Reshaping an antibody interface against a putative anti-sigma factor

The starting design is an antibody Fv, a pair of heavy-chain and light-chain variable domains. Its target is a putative anti-sigma regulatory factor, a serine/threonine protein kinase from Oscillatoriales. The Fv sits across a strand near the start of the target sequence and a neighboring helix, with the heavy chain also reaching nearby loops. None of these designs has been made or tested, and all structures and binding outcomes are computed predictions.

Target sequence: MEDESLLMRSHLKVGTDLLFLEEVLQWFDQITTPFLHPDLNYECKIAITEGFTNAVRHAHHGLSKTTPIDIQVEILSNSIEIKLWDFGQPFDFPKTLHLILNEKIAPLEKEQGRGLILMSKLTDEVTYCRLDDHRNCLTMRRHFS

Starting design: VH: QVQLQHSGGGLEQPGGSLRISCAASGFSVSRYLMSWVRQAPGKGLQWVSTINQDGGVTHYADSVRGRFTVSRDTSKNMVYLQMNSLRVEDTALYYCVKYDFESDFWGQGTLVTVSS VL: DIQMTQSPATLSVSPGETVTLSCRASQSVNEALAWYRHKAGQAPMILVSGADYLASGAPARFSGSGYGTEFTLTITSLQSEDFAVYYCLQLANGHWTFGQGTKVEVK

Residues are numbered sequentially along each chain, without an antibody numbering scheme. Heavy-chain F101, in CDR-H3, lies along the target from L6 to R9 and makes a backbone hydrogen bond with target L6. Heavy-chain R31 and Y32 meet the target's N-terminal stretch, while heavy-chain L33 and N52 rest against target F35. The light chain touches target S10 and H11 on the strand, and W27 and Q30 on the helix. Each step makes one mutation in the template, meaning the best design so far.

The first step is heavy-chain E102S, in CDR-H3. Relative to the template, it seems to leave predicted complex formation about the same. The glutamate only grazes target L6, and so does the serine. Elsewhere, heavy-chain V57 loses its packing against target H37. The negative charge appears to contribute little here, and the template stays as it is.

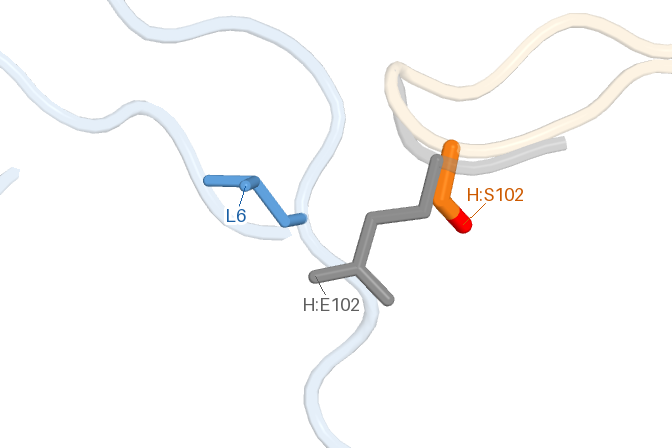
Heavy-chain E102S beside target L6, with the old side chain in gray, the new one in orange and the target in blue. In every panel, a dashed line is a polar contact in that particular model; only those that persist from model to model count as bonds in the text.

For light-chain A32L, in CDR-L1, the model expects binding to rise. Alanine's methyl group scarcely reaches target I31, whereas leucine packs against target M8 on the strand and Q30 and I31 on the helix. Heavy-chain Y99 and light-chain L91 also settle against target M8, and heavy-chain Q53 gains a hydrogen bond to the backbone of target S77. The likely explanation is that leucine fills a gap between strand and helix, completing a small hydrophobic cluster. A32L joins the template.

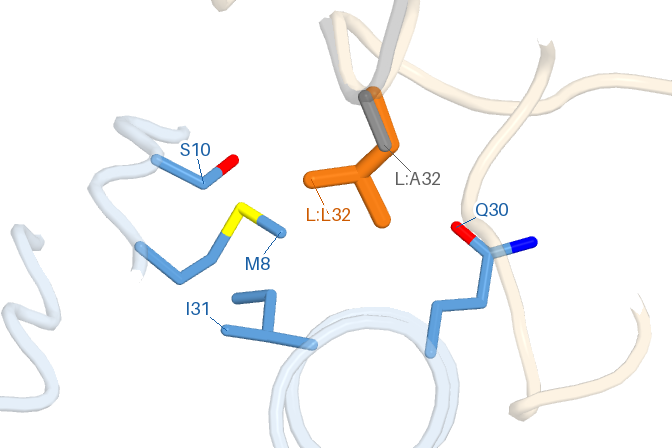
Light-chain A32L with target M8, S10, Q30 and I31.

Against this template, heavy-chain D100E, in CDR-H3, likely ties on predicted binding. Aspartate packs against target L7. Glutamate carries the same charge one methylene farther out, yet only brushes target S5, L6 and L7, and heavy-chain Q53 loses its hydrogen bond to target S77. The added reach finds no firm partner, and the aspartate stays.

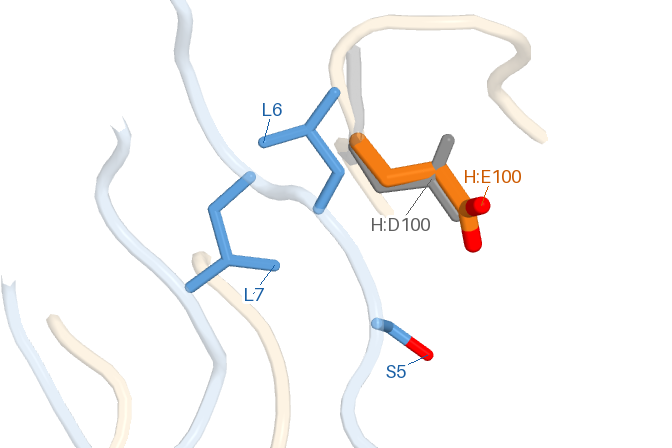
Heavy-chain D100E with target S5, L6 and L7.

Under heavy-chain Y32S, in CDR-H1, binding is predicted to be roughly preserved. Tyrosine hydrogen bonds to target S5 and lies against S5 and L7, while serine keeps only a faint touch on L7. Heavy-chain Q53 meanwhile trades its bond to target S77 for packing against target F144. That may offset the loss, or the tyrosine may matter less than its contacts suggest. The template keeps tyrosine.

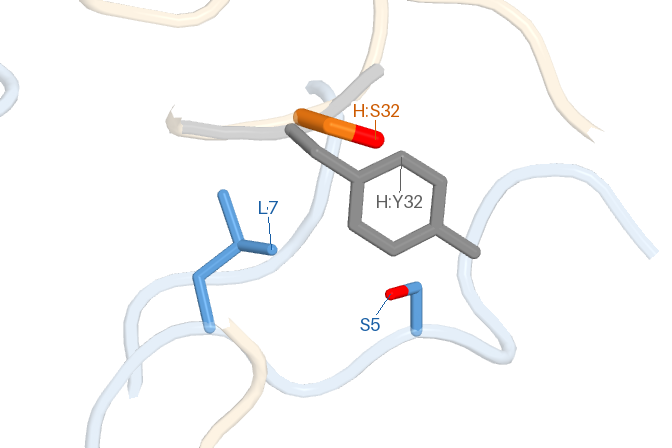
Heavy-chain Y32S with target S5 and L7.

The next step is light-chain L32F. In comparison to the template, the binder carrying it shows a large loss of predicted affinity. Phenylalanine still meets target Q30 and I31 and reaches S10 and W27, but gives up leucine's contact with target M8. Its surroundings suffer too: heavy-chain F101 loses a backbone hydrogen bond with target L7, light-chain S28 loses its backbone bond to target Q30, and light-chain N30 comes off target W27. The rigid ring is probably too bulky for the space leucine fills, so that fitting it in displaces neighboring contacts. Leucine stays.

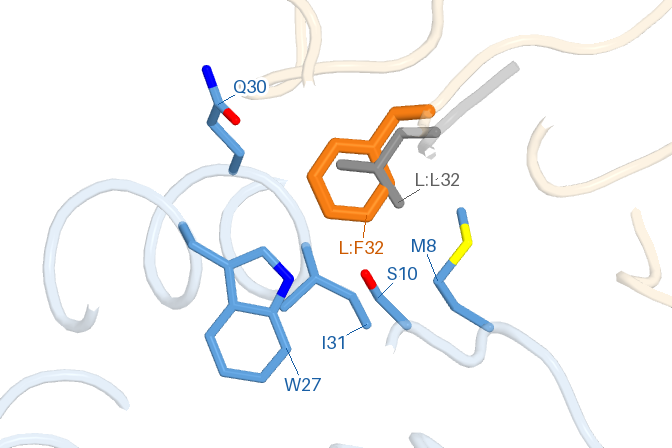
Light-chain L32F with target M8, S10, W27, Q30 and I31.

Relative to the template, light-chain E31D, in CDR-L1, seems to favor complex formation in the model. Both acids hydrogen bond to target S10, pack against it, and bond to the backbone of target H11. The visible difference is that light-chain Y67, a framework residue, now packs against target H11. The shorter aspartate may hold the same bonds with less flexibility while letting that tyrosine approach. E31D is carried forward alongside A32L.

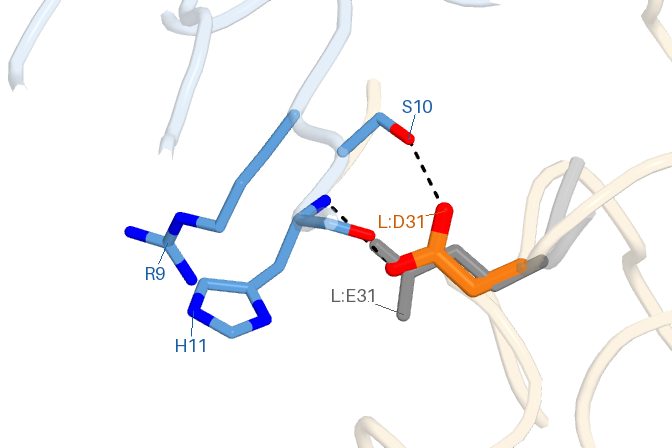
Light-chain E31D with target R9, S10 and H11.

For light-chain N30S, next door in CDR-L1, the model expects binding to hold about level. Asparagine rests against target W27, and serine gives that up for a hydrogen bond to target Q30. This looks like an even trade between different ways of meeting the helix, and the template is unchanged.

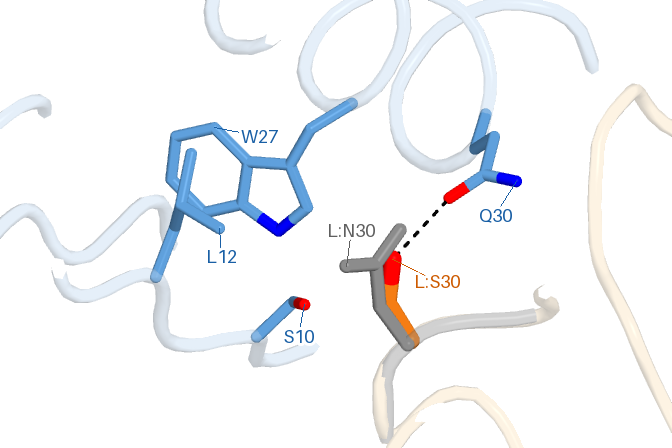
Light-chain N30S with target S10, L12, W27 and Q30.

Against the template, heavy-chain Y99V, in CDR-H3, likely ties on computed binding. Tyrosine packs against target M8, whereas valine merely skims target L7. Heavy-chain Q53 picks up packing on L7 as well. Light-chain L32 and L91 still cover target M8, which may be why the ring can be spared. With nothing gained, tyrosine remains.

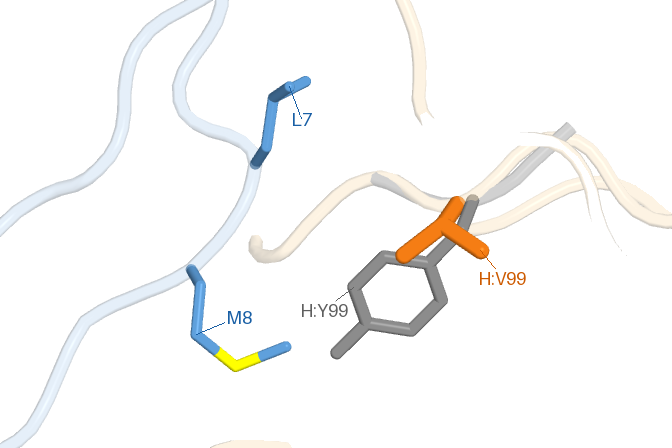
Heavy-chain Y99V with target L7 and M8.

Modelled binding under light-chain Y53D, in CDR-L2, is essentially preserved. Tyrosine makes only glancing contact with target R9, and aspartate forms a salt bridge with it. Pairing charges means partly stripping both of water, a cost that may cancel the attraction here. The mutation is not kept.

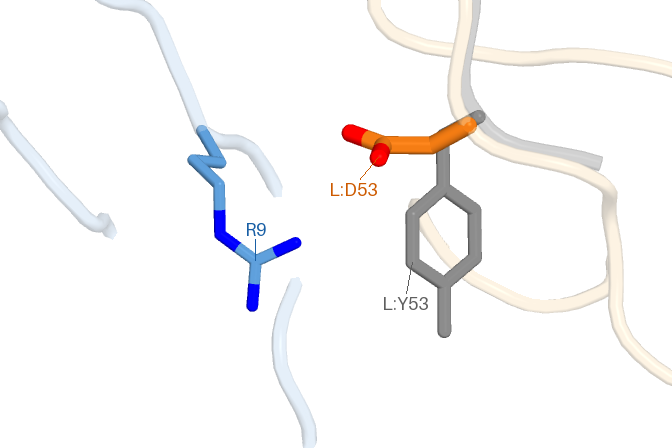
Light-chain Y53D with target R9.

In comparison to the template, the binder carrying heavy-chain Q53W, in CDR-H2, shows no real change in predicted affinity. Glutamine's hydrogen bond to the backbone of target S77 gives way to tryptophan packing against target F144. Heavy-chain R31 also loses its backbone bond to target S77. The aromatic contact plausibly just repays the lost polar ones, and glutamine stays.

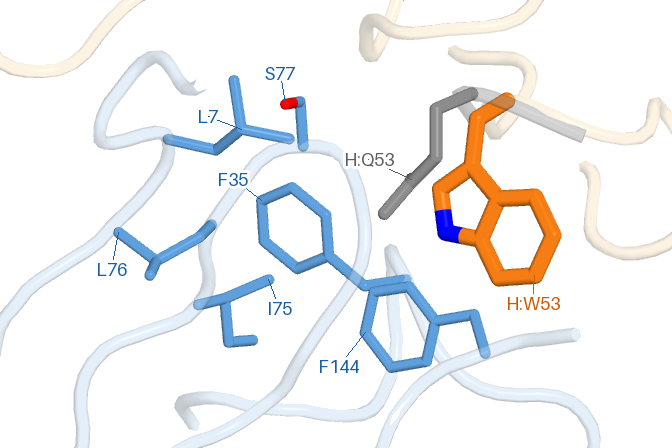
Heavy-chain Q53W with target L7, F35, I75, L76, S77 and F144.

Relative to the template, light-chain G94M, in CDR-L3, seems to leave modelled complex formation largely unaffected. Glycine hardly touches target T33 and P34. Methionine packs against T33, and light-chain W96 comes against P34. In exchange, heavy-chain V57 leaves target P34 and light-chain S28 loses its bond to target Q30. Contact along the helix appears to be redistributed without net benefit, and the template keeps glycine.

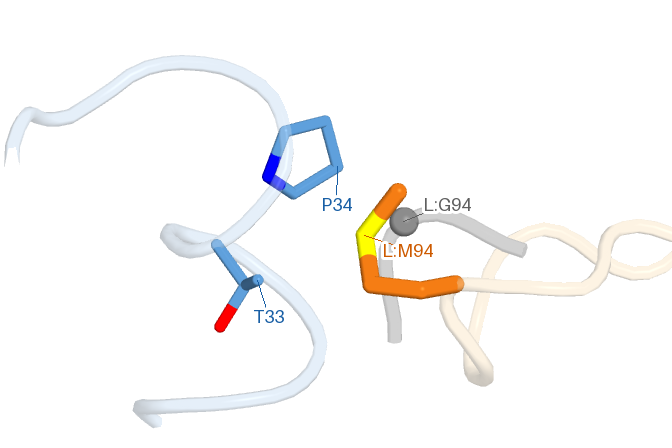
Light-chain G94M with target T33 and P34.

For light-chain D31R, the model expects binding to fall. Arginine still hydrogen bonds to the backbone of target H11, but loses aspartate's bond and packing with target S10. Light-chain Y67 loses both its packing on target H11 and a hydrogen bond to that residue's backbone. A new bond from light-chain N30 to target Q30 apparently cannot compensate. A long side chain may crowd this spot, consistent with aspartate outdoing glutamate, and a positive charge near target R9 may add to the cost. Aspartate stays.

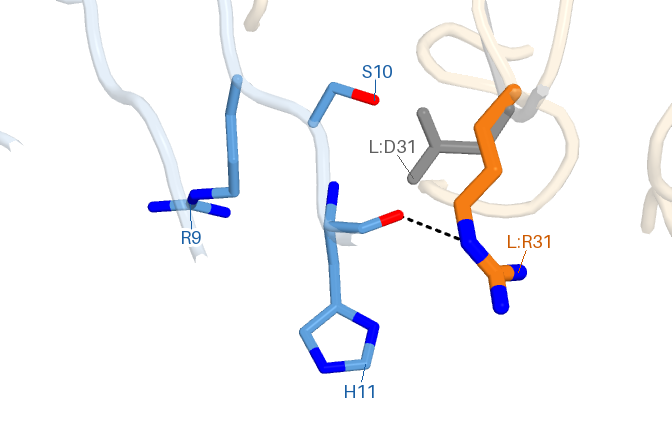
Light-chain D31R with target R9, S10 and H11.

Against the template, light-chain G94P likely ties on predicted binding. Like methionine, proline turns glycine's faint touch on target T33 into packing, and light-chain W96 replaces heavy-chain V57 against target P34. Heavy-chain D54 gains a hydrogen bond to target H37, but light-chain S28 and N93 both lose their backbone bonds with target Q30, perhaps because proline constrains the loop. Gains and losses again seem to balance, and glycine remains.

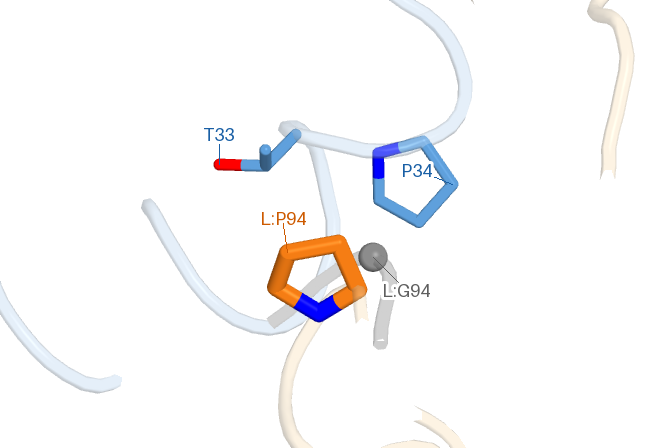
Light-chain G94P with target T33 and P34.

Under light-chain L33V, in CDR-L1, binding is expected to be more or less preserved. Neither leucine nor valine makes lasting contact with the target, so this conservative swap probably goes unfelt at the interface. The template is unchanged.

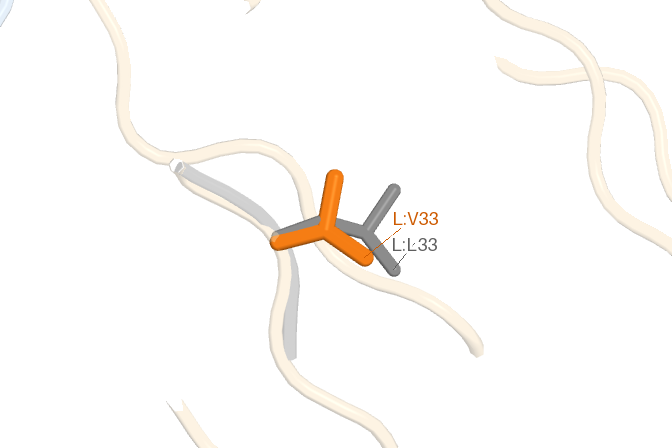
Light-chain L33V, with no target residue close enough to be drawn.

The best design overall carries light-chain A32L and E31D, and its predicted binding is far better than that of the starting design. Its modelled interface is a confident one, in which light-chain L32 touches target S10 as well as M8, Q30 and I31.

Final design: VH: QVQLQHSGGGLEQPGGSLRISCAASGFSVSRYLMSWVRQAPGKGLQWVSTINQDGGVTHYADSVRGRFTVSRDTSKNMVYLQMNSLRVEDTALYYCVKYDFESDFWGQGTLVTVSS VL: DIQMTQSPATLSVSPGETVTLSCRASQSVNDLLAWYRHKAGQAPMILVSGADYLASGAPARFSGSGYGTEFTLTITSLQSEDFAVYYCLQLANGHWTFGQGTKVEVK

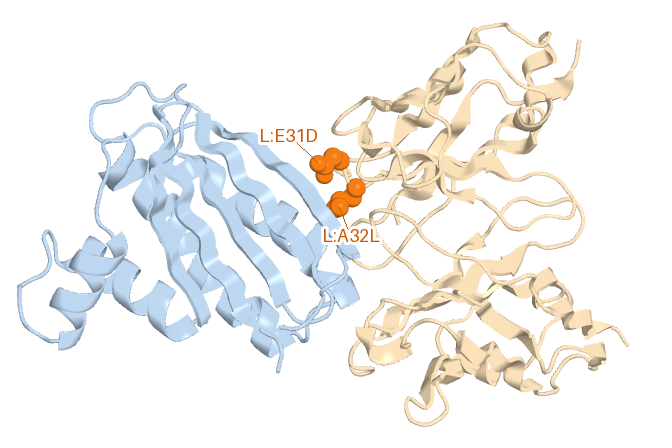
The whole final complex, with the target in pale blue, the binder in pale orange and the side chains changed by light-chain E31D and A32L as orange spheres.

For this target, the predictions favor a close fit where CDR-L1 meets the strand and helix. Light-chain position 32 does best with a medium-sized aliphatic side chain, leucine, that spans target M8, Q30 and I31. Alanine appears to underfill that space, and phenylalanine is predicted to bind far worse than leucine. Light-chain position 31 does best with a short acid, aspartate, that bonds to target S10 and the H11 backbone while light-chain Y67 lies against H11. A long, positive arginine is the thing to avoid there.

Around that center, the modelled interface rests on heavy-chain F101 along target L6 to R9, heavy-chain L33 and N52 at target F35, and light-chain backbone bonds to target Q30, though no step mutates the residues making those contacts. Heavy-chain positions 32, 53, 99, 100 and 102 and light-chain positions 30, 33, 53 and 94 tolerate the mutations tried without gaining from them. The predictions give little reward for an added salt bridge to target R9 or for extra bulk that trades one contact for another. They favor filling the space beside target M8 while keeping the surrounding hydrogen bonds intact.